# Point mutations in a nanobody against an archaeal DUF424 protein

The target is a DUF424 domain-containing protein from Archaea.

Target sequence: MALILKLHKTADSRKLVCVTDSDLLGKVFEDGSKQLDFSSAFYNGEEAGEDLIGKHVRSCYIAIFSGTEAVTLGLRLGAIEKENVLVVKGVPQGQCLVLNAVFR

Starting nanobody, numbered sequentially along the chain: EVQLVESGGGLVQPGRSLTLSCAASGFTFGIDISGWYRQAPGKQRELVAAIGYRQTGYADSVKGRFTISRDNAKNSIYLQMNSLRPEDTALYYCARFVQRGGDLEPVWGQGTQVTVSS

Modelled complex:
């Protein structure tokens, strides 16, 4: 199982980072009105090591961590907090919403 | 398809407060991140506040003065703006991030004007 890194730009040209467990790609999880849809290319990037992921997370505007391994990394980096992790059908997702020029 | 309607803008004096509302209609799947952008005359649109599952984030220029919140029962988000300054004058847009193909694309409302002047 690997971590998948996908980089996006927001409408105001800021960095958005997706970090996703590789075994989630192609799957959809729903619970009432909540959904995690990993069949989208939005999450489909390239395998990356934790050091590279950490560098991008520290310079991002928004980071999204999906899956147990990705969320564990997000917690270790201090980017997300456990009480704010969304769980849908057993799949965790954490979000980091910094909205400043530097996350350090 | 999601449609967004902003309201609550107006002309206010510096130091006063204003609450913006954004009602969403329609239904989407994907990331549940919404936010408020603003565009001042002659400037690019900037994201000033965002709300995800339970997290919020703010631009440094508004931190401590603006508060974003959500009411899931009304499918609405709000922006409480306190201690308003003339530099907060802008057209304010509600946005919801939706997945389309391989990209994140915001769906925008029409905008609501906030003018802070003596």
């Amino acid at each position: 199982m690997a971590l998948i890194l996908k980089l996006h730009k927001t409408a105001d040209s800021r960095k958005l980072v997706c970090v996703t467990d590789s075994d989630l790609l192609g799957k959809v999880f729903e619970d009432g009105s909540k959904q995690l849809d990993f069949s989208s290319a939005f999450y489909n990037g390239e395998e990356a090591g934790e050091d590279l992921i950490g560098k991008h997370v520290r310079s991002c505007y928004i980071a999204i961590f999906s899956g147990t391994e990705a969320v564990t990394l997000g917690l270790r980096l201090g980017a997300i907090e456990k009480e704010n992790v969304l769980v849908v059908k057993g799949v965790p997702q954490g979000q980091c919403l910094v909205l400043n020029a530097v996350f350090r | 398809e999601v449609q967004l309607v902003e309201s609550g803008g107006g002309l206010v004096q510096p130091g006063r407060s204003l609450t913006l509302s954004c009602a969403a209609s329609g239904f989407t799947f994907g990331i549940d991140i919404s936010g408020w952008y603003r565009q001042a005359p002659g400037k690019q649109r900037e994201l000033v506040a965002a709300i995800g599952y339970r997290q919020t984030g703010y631009a440094d220029s508004v931190k401590g003065r603006f508060t974003i919140s959500r009411d899931n029962a009304k499918n609405s988000i709000y922006l409480q703006m306190n201690s308003l300054r003339p530099e907060d004058t802008a057209l304010y847009y509600c946005a919801r991030f939706v997945q389309r193909g391989g990209d994140l694309e915001p769906v925008w409302g029409q905008g609501t004007q906030v003018t802070v002047s003596s």

All structures and outcomes described here are model predictions, and none comes from an experiment.

## 1. Valine in place of Ala50

With valine in place of Ala50 in CDR2, the binder is predicted to bind far worse than the starting design. Ala50 rests against the target's Leu99, whereas the variant cannot be placed on the target reliably. Valine is also hydrophobic, so the likely problem is a lack of room for its branched side chain. Alanine stays.

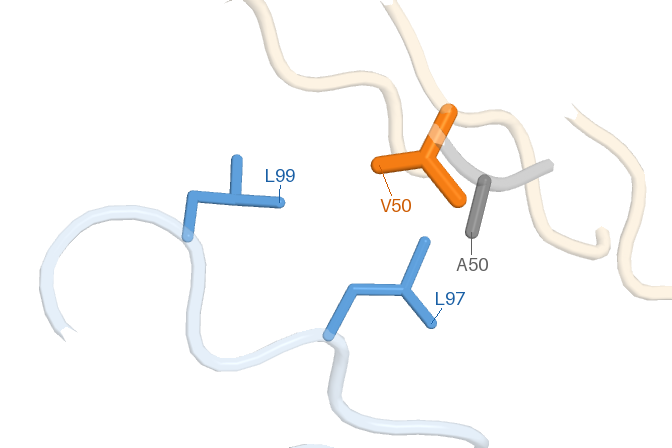
Valine (orange) in place of the binder's Ala50 (gray), with target residues Leu97 and Leu99 in blue. Dashes in these pictures mark polar contacts in a single prediction; a bond that most other predictions lack is treated as absent in the text.

## 2. Phenylalanine in place of Tyr53

The variant with phenylalanine in place of Tyr53 in CDR2 behaves in the model as a much poorer binder than the starting design. Tyr53 lies against the target's Asn84, Val85 and Leu86, and its backbone hydrogen-bonds to Gln95. The mutation removes only the hydroxyl, yet no dependable binding arrangement emerges. The contacts do not explain so large an effect, and tyrosine is retained.

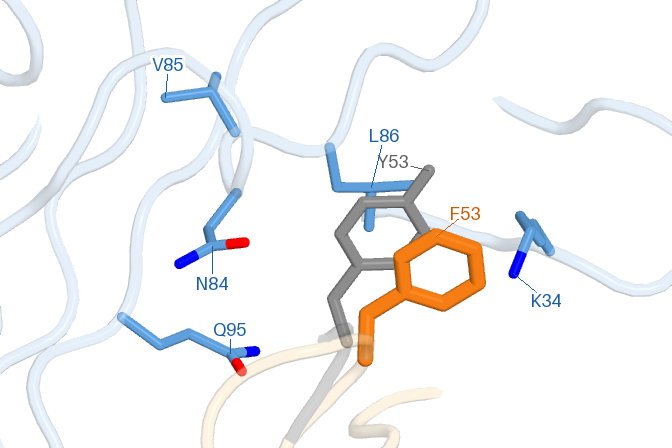
Phenylalanine in place of Tyr53, laid onto the earlier design's pose, with target residues Lys34, Asn84, Val85, Leu86 and Gln95.

## 3. Leucine in place of Gln55

Leucine in place of Gln55 in CDR2 probably weakens binding relative to the starting design, according to the prediction. Gln55 contacts the target's Asn84, Gln95 and Leu97 and hydrogen-bonds to the Gln95 backbone. A leucine side chain cannot make that bond, which may be why the variant's position on the target is uncertain. The mutation is dropped.

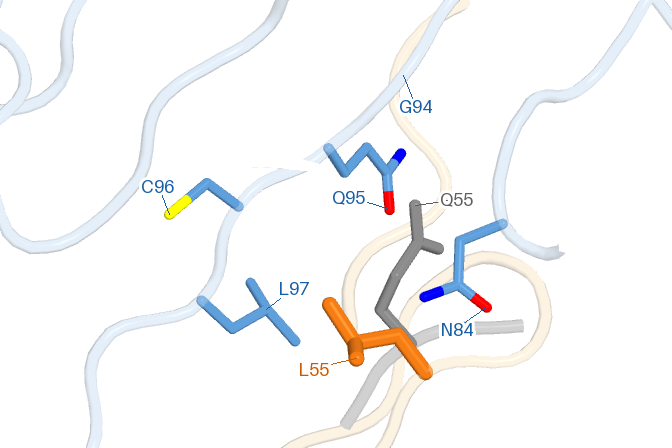
Leucine in place of Gln55, with target residues Asn84 and Gly94 through Leu97.

## 4. Arginine in place of Gly52

With arginine in place of Gly52 in CDR2, the binder is expected to bind far worse than the starting design. Gly52 only grazes the target's Gln95 and Leu97, and the variant has no well-defined bound position. The sparse contact may reflect glycine's lack of a side chain more than any free space beside it. Glycine stays.

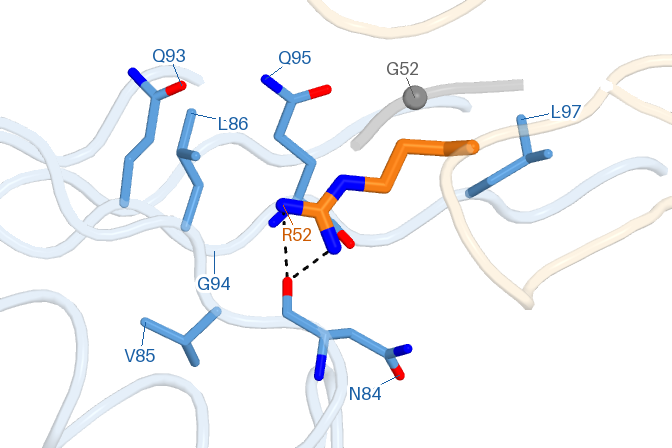
Arginine in place of Gly52, with target residues including Leu86, Gln93, Gln95 and Leu97.

## 5. Tyrosine in place of Pro106

The variant with tyrosine in place of Pro106 in CDR3 is modelled as a greatly improved binder over the starting design. Proline touches only the target's Ala11. Tyrosine covers both Thr10 and Ala11 and hydrogen-bonds to the Ala11 backbone.

Elsewhere, the binder's Tyr37, Phe97 and Leu104 gain contacts with the target's Ala11, Leu16 and His8, respectively. A larger residue capable of hydrogen bonding appears to seat this whole side of the binder more closely where the target's strand turns into a loop. This variant becomes the best design so far.

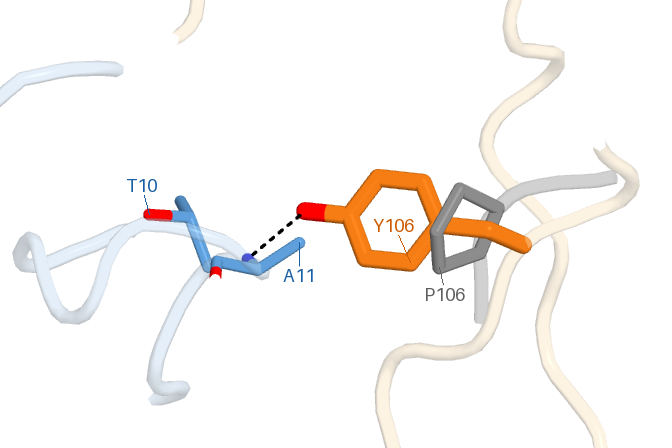
Tyrosine in place of Pro106, with target residues Thr10 and Ala11.

## 6. Methionine in place of Ile33

Methionine in place of Ile33 in CDR1 gives predicted binding about equal to that of the best design so far. Both side chains meet the target's Gln95 and Leu97, and the longer methionine also reaches Ile62. The binder's Tyr53 picks up target Asn84, while its Phe97 loses target Leu16. Either hydrophobic residue seems to suit this largely nonpolar patch, with gains and losses perhaps cancelling. Isoleucine is kept.

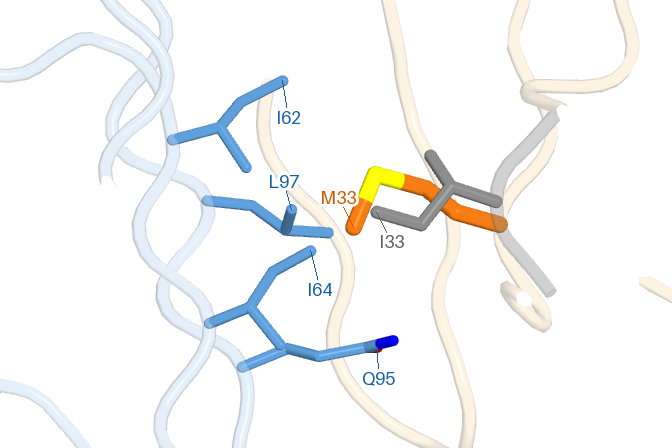
Methionine in place of Ile33, with target residues Ile62, Ile64, Gln95 and Leu97.

## 7. Tyrosine in place of Phe97

With tyrosine in place of Phe97 in CDR3, the binder is predicted to bind worse than the best design so far. Either ring sits against the target's Leu16 and Ile62. The binder's Ile33 gains contact with target Ile64, but the backbone of its Leu47 loses a hydrogen bond to target Tyr61. That loss may contribute, as may the cost of drawing a hydroxyl out of water into hydrophobic surroundings. Phenylalanine stays.

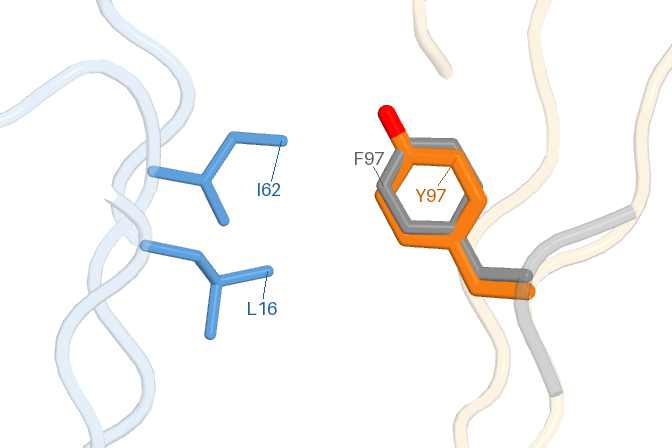
Tyrosine in place of Phe97, with target residues Leu16 and Ile62.

## 8. Glycine in place of Asp32

The variant with glycine in place of Asp32 in CDR1 behaves in the model as a better binder than the best design so far. Asp32 forms a salt bridge with the target's Lys34, whereas glycine merely brushes Gln95. In exchange, the binder's Phe29 gains contacts with target Glu30 and Lys34, and its Tyr53 hydrogen-bonds to the backbone of target Gln35.

An exposed salt bridge often contributes little, and a small, flexible glycine may let the nearby aromatic residues settle against the target. The mutation is carried forward together with Tyr106.

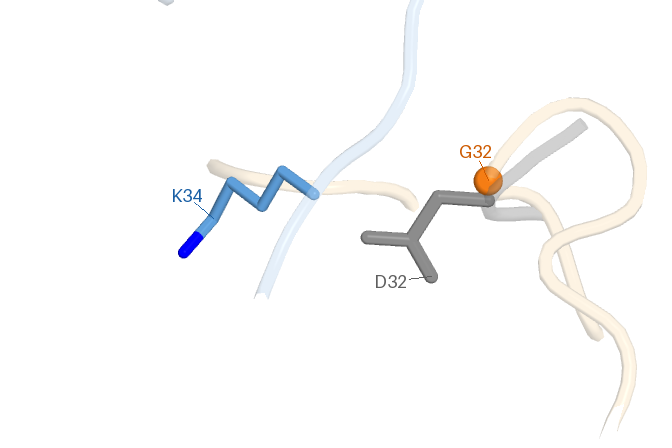
Glycine in place of Asp32, with target residue Lys34.

## 9. Asparagine in place of Ile33

Asparagine in place of Ile33 probably makes binding far worse than in the best design so far, by the model's estimate. In that design, this CDR1 isoleucine leans on the target's Gln95. With asparagine, no trustworthy complex is obtained. Since methionine is tolerated in variant 6, the position seems to need hydrophobic character more than an exact shape. Isoleucine is retained.

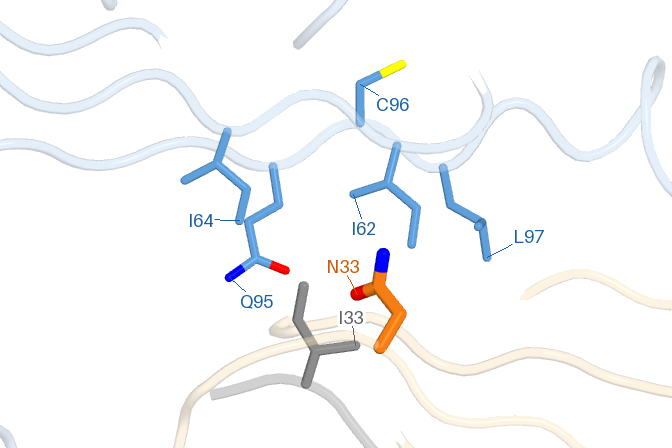
Asparagine in place of Ile33, with target residues Ile62, Ile64, Gln95, Cys96 and Leu97.

## 10. Tyrosine in place of Gly52

With tyrosine in place of Gly52 in CDR2, computed binding is far worse than for the best design so far. Where glycine hardly meets the target's Gln95 and Leu97, tyrosine presses on Gln95 and hydrogen-bonds to Gln93. The binder's Ile31 also gains target Lys34 and Leu86, and its Gln99 backbone bonds to target Ser40.

However, the binder's Phe29 loses its hold on target Glu30, Lys34 and Gln35. Together with the arginine result, this suggests that bulk at position 52 disturbs the wider fit, even when it makes contacts of its own. Glycine stays.

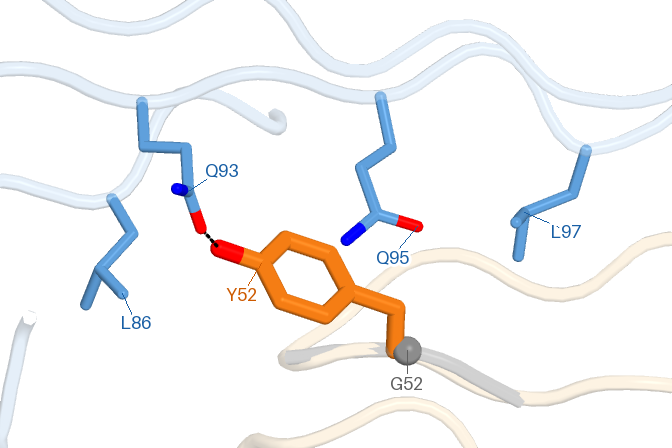
Tyrosine in place of Gly52, with target residues Leu86, Gln93, Gln95 and Leu97.

## 11. Tyrosine in place of Leu104

The variant with tyrosine in place of Leu104 in CDR3 is modelled as severely compromised relative to the best design so far. Leucine fits against the target's His8, Thr10 and Phe42, and tyrosine keeps only His8 and Phe42. Farther away, the binder's Phe29 loses target Glu30 and Lys34, and its Tyr53 also loses Lys34. The long, rigid ring may fit this site poorly and shift the binder. Leucine is kept.

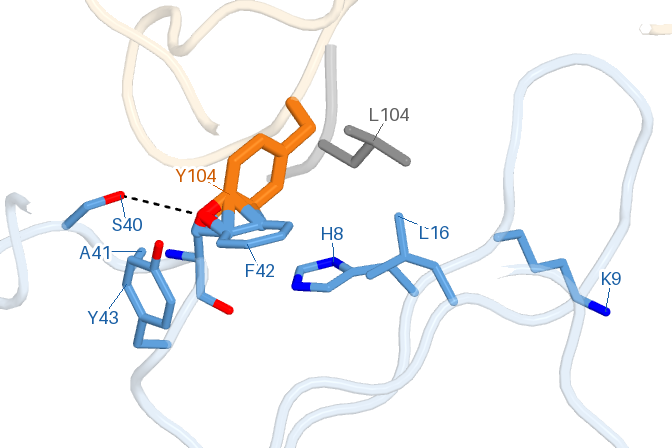
Tyrosine in place of Leu104, with target residues His8, Lys9, Leu16 and Ser40 through Tyr43.

## 12. Glutamine in place of Tyr106

Glutamine in place of Tyr106 in CDR3 is expected to weaken binding relative to the best design so far. Glutamine preserves both the contact with the target's Ala11 and the hydrogen bond to its backbone, but no longer covers Thr10. A new bond from the binder's Gly101 backbone to target Ser40 apparently does not compensate. Tyrosine's benefit therefore seems to depend partly on its broad ring, and Tyr106 stays.

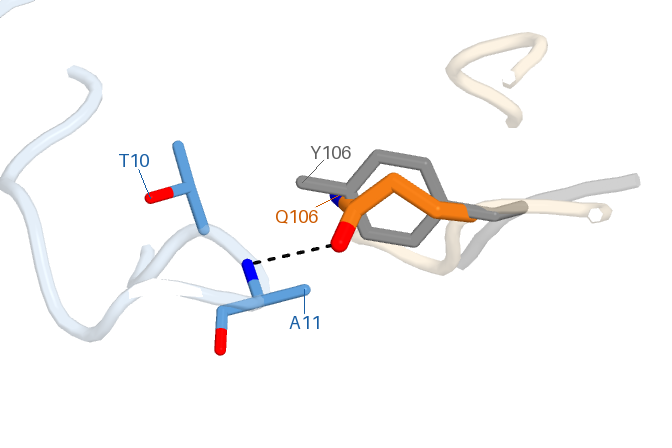
Glutamine in place of Tyr106, with target residues Thr10 and Ala11.

## 13. Glutamate in place of Gln99

With glutamate in place of Gln99 in CDR3, the binder is predicted to bind about as well as the best design so far. Glutamine hydrogen-bonds to the target's Ser40 and the Asp37 backbone, and rests on Phe42. Glutamate loses those bonds but still lies against Ser40 and Phe42. The bonds may add little because water can replace them. The mutation is not adopted.

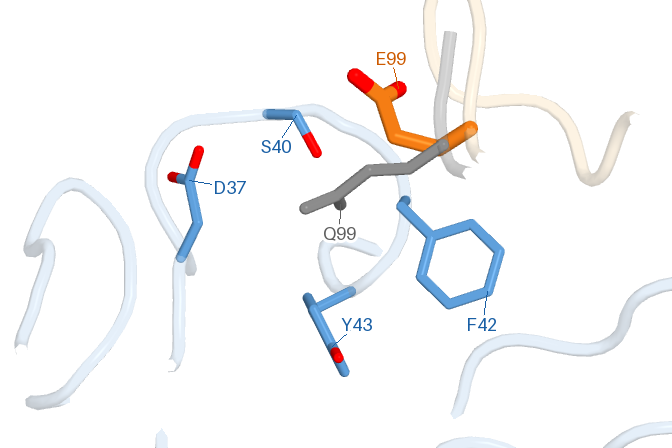
Glutamate in place of Gln99, with target residues Asp37, Ser40, Phe42 and Tyr43.

## 14. Phenylalanine in place of Tyr53, with Gly32 and Tyr106 present

The variant with phenylalanine in place of Tyr53 now behaves in the model as roughly equivalent to the best design so far. The hydrogen bond to the target's Gln35 backbone disappears with the hydroxyl. The ring still contacts target Lys34 and Leu86 and adds Leu36 and Gln95, while the residue's backbone bond to Gln95 persists.

The same mutation is strongly unfavorable in variant 2, so its effect depends on the rest of the binder. Gly32 and Tyr106 may secure the complex enough to make the hydroxyl dispensable, although their separate roles in this are untested. Tyrosine is retained.

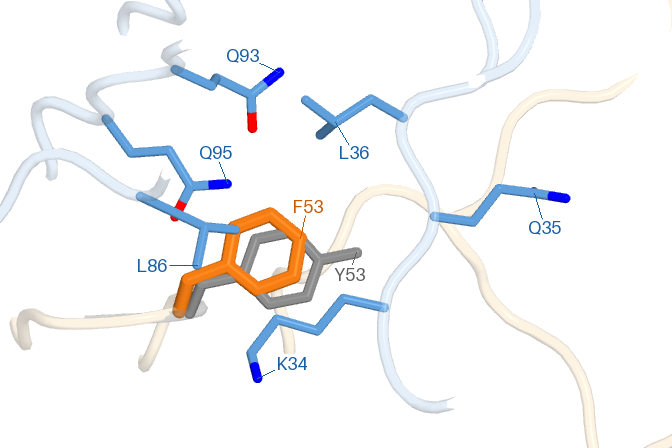
Phenylalanine in place of Tyr53, with target residues Lys34, Gln35, Leu36, Leu86, Gln93 and Gln95.

## 15. Leucine in place of Tyr53

Leucine in place of Tyr53 in CDR2 probably lowers binding below that of the best design so far, according to the prediction. Leucine touches the target's Leu86 and Gln95 and keeps its backbone bond to Gln95, but loses the Lys34 contact and the bond to Gln35. The binder's Phe29 also parts from Lys34, although its Gly102 gains a backbone-to-backbone hydrogen bond with target Phe42.

Because phenylalanine is tolerated in this same background, the missing aromatic ring is a likelier cause than the missing hydroxyl. Tyrosine stays.

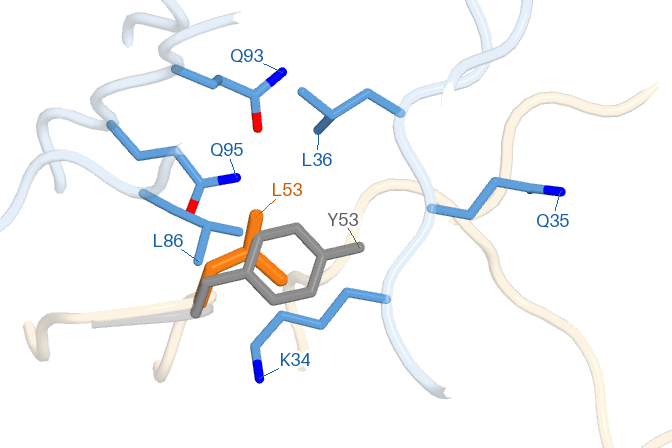
Leucine in place of Tyr53, with target residues Lys34, Gln35, Leu36, Leu86, Gln93 and Gln95.

## 16. Tyrosine in place of Phe29

With tyrosine in place of Phe29 in CDR1, computed binding is about the same as for the best design so far. Both rings lie along the target's Lys34 and Gln35. Tyrosine trades contact with Glu30 for Ser33 and hydrogen-bonds to the backbone of the target's Gly32. This polar stretch seems to accommodate a hydroxyl without a net gain, and phenylalanine is kept.

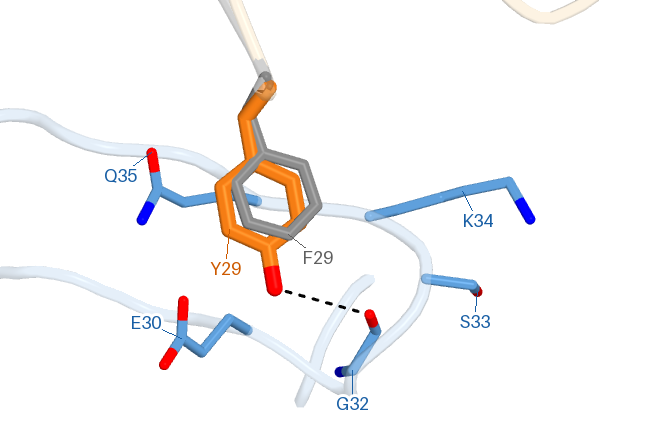
Tyrosine in place of Phe29, with target residues Glu30, Gly32, Ser33, Lys34 and Gln35.

## 17. Lysine in place of Gln99

The variant with lysine in place of Gln99 in CDR3 is modelled as comparable to the best design so far. Lysine exchanges the hydrogen bonds to the target's Ser40 and Asp37 backbone for a salt bridge with Asp37, and remains against Phe42. Neutral, negative and positive side chains thus fare alike, suggesting that charge matters little here and that their shared contact with Phe42 may suffice. Glutamine stays.

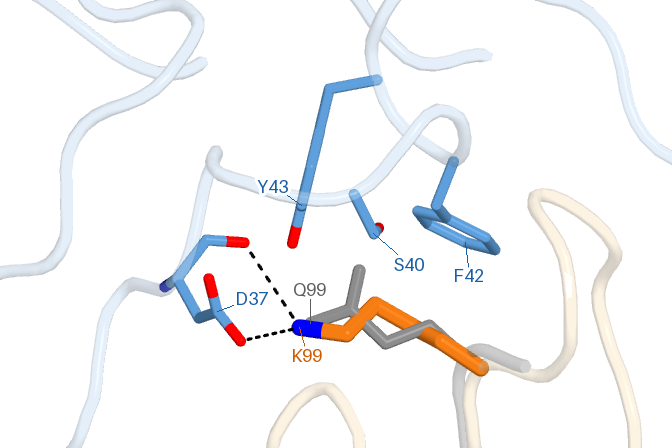
Lysine in place of Gln99, with target residues Asp37, Ser40, Phe42 and Tyr43.

## The best design and what the predictions favor

The best design overall is variant 8, with glycine in place of Asp32 and tyrosine in place of Pro106. It is predicted to bind far better than the starting nanobody, and its interface is modelled with confidence.

Final sequence: EVQLVESGGGLVQPGRSLTLSCAASGFTFGIGISGWYRQAPGKQRELVAAIGYRQTGYADSVKGRFTISRDNAKNSIYLQMNSLRPEDTALYYCARFVQRGGDLEYVWGQGTQVTVSS

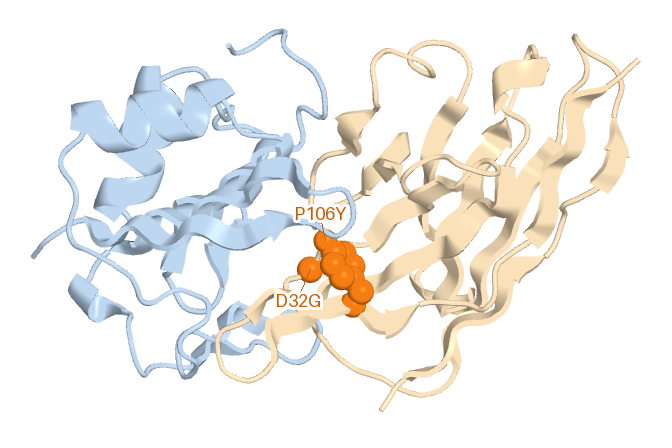
The whole final complex, with the target in pale blue, the binder in pale orange and the mutated positions 32 and 106 as orange spheres.

In the binder's CDR3, the predictions favor tyrosine at 106 against the target's Thr10 and Ala11, leucine at 104 against His8, Thr10 and Phe42, and phenylalanine at 97 on the hydrophobic Leu16 and Ile62. The binder's framework residues Tyr37, Leu47 and Trp108 also meet the target loop at Ala11 and Asp12, although alternatives to them are untested.

In CDR1 and CDR2, the predictions favor aromatic rings at 29 and 53 beside the target's Lys34, glycine over aspartate at 32, and a hydrophobic residue at 33 against target Gln95. Positions 50 and 52 do best as alanine and glycine, and glutamine is preferred to leucine at 55, at least in the starting design.

The changes to avoid, on these predictions, are added bulk at binder positions 50, 52 and 104, a small polar residue at 33, a hydroxyl on the ring at 97, and loss of the aromatic ring at 53 or 106. Charge at 99 brings no predicted benefit. Overall, this target appears to favor close packing across the whole interface over any individual salt bridge or hydrogen bond.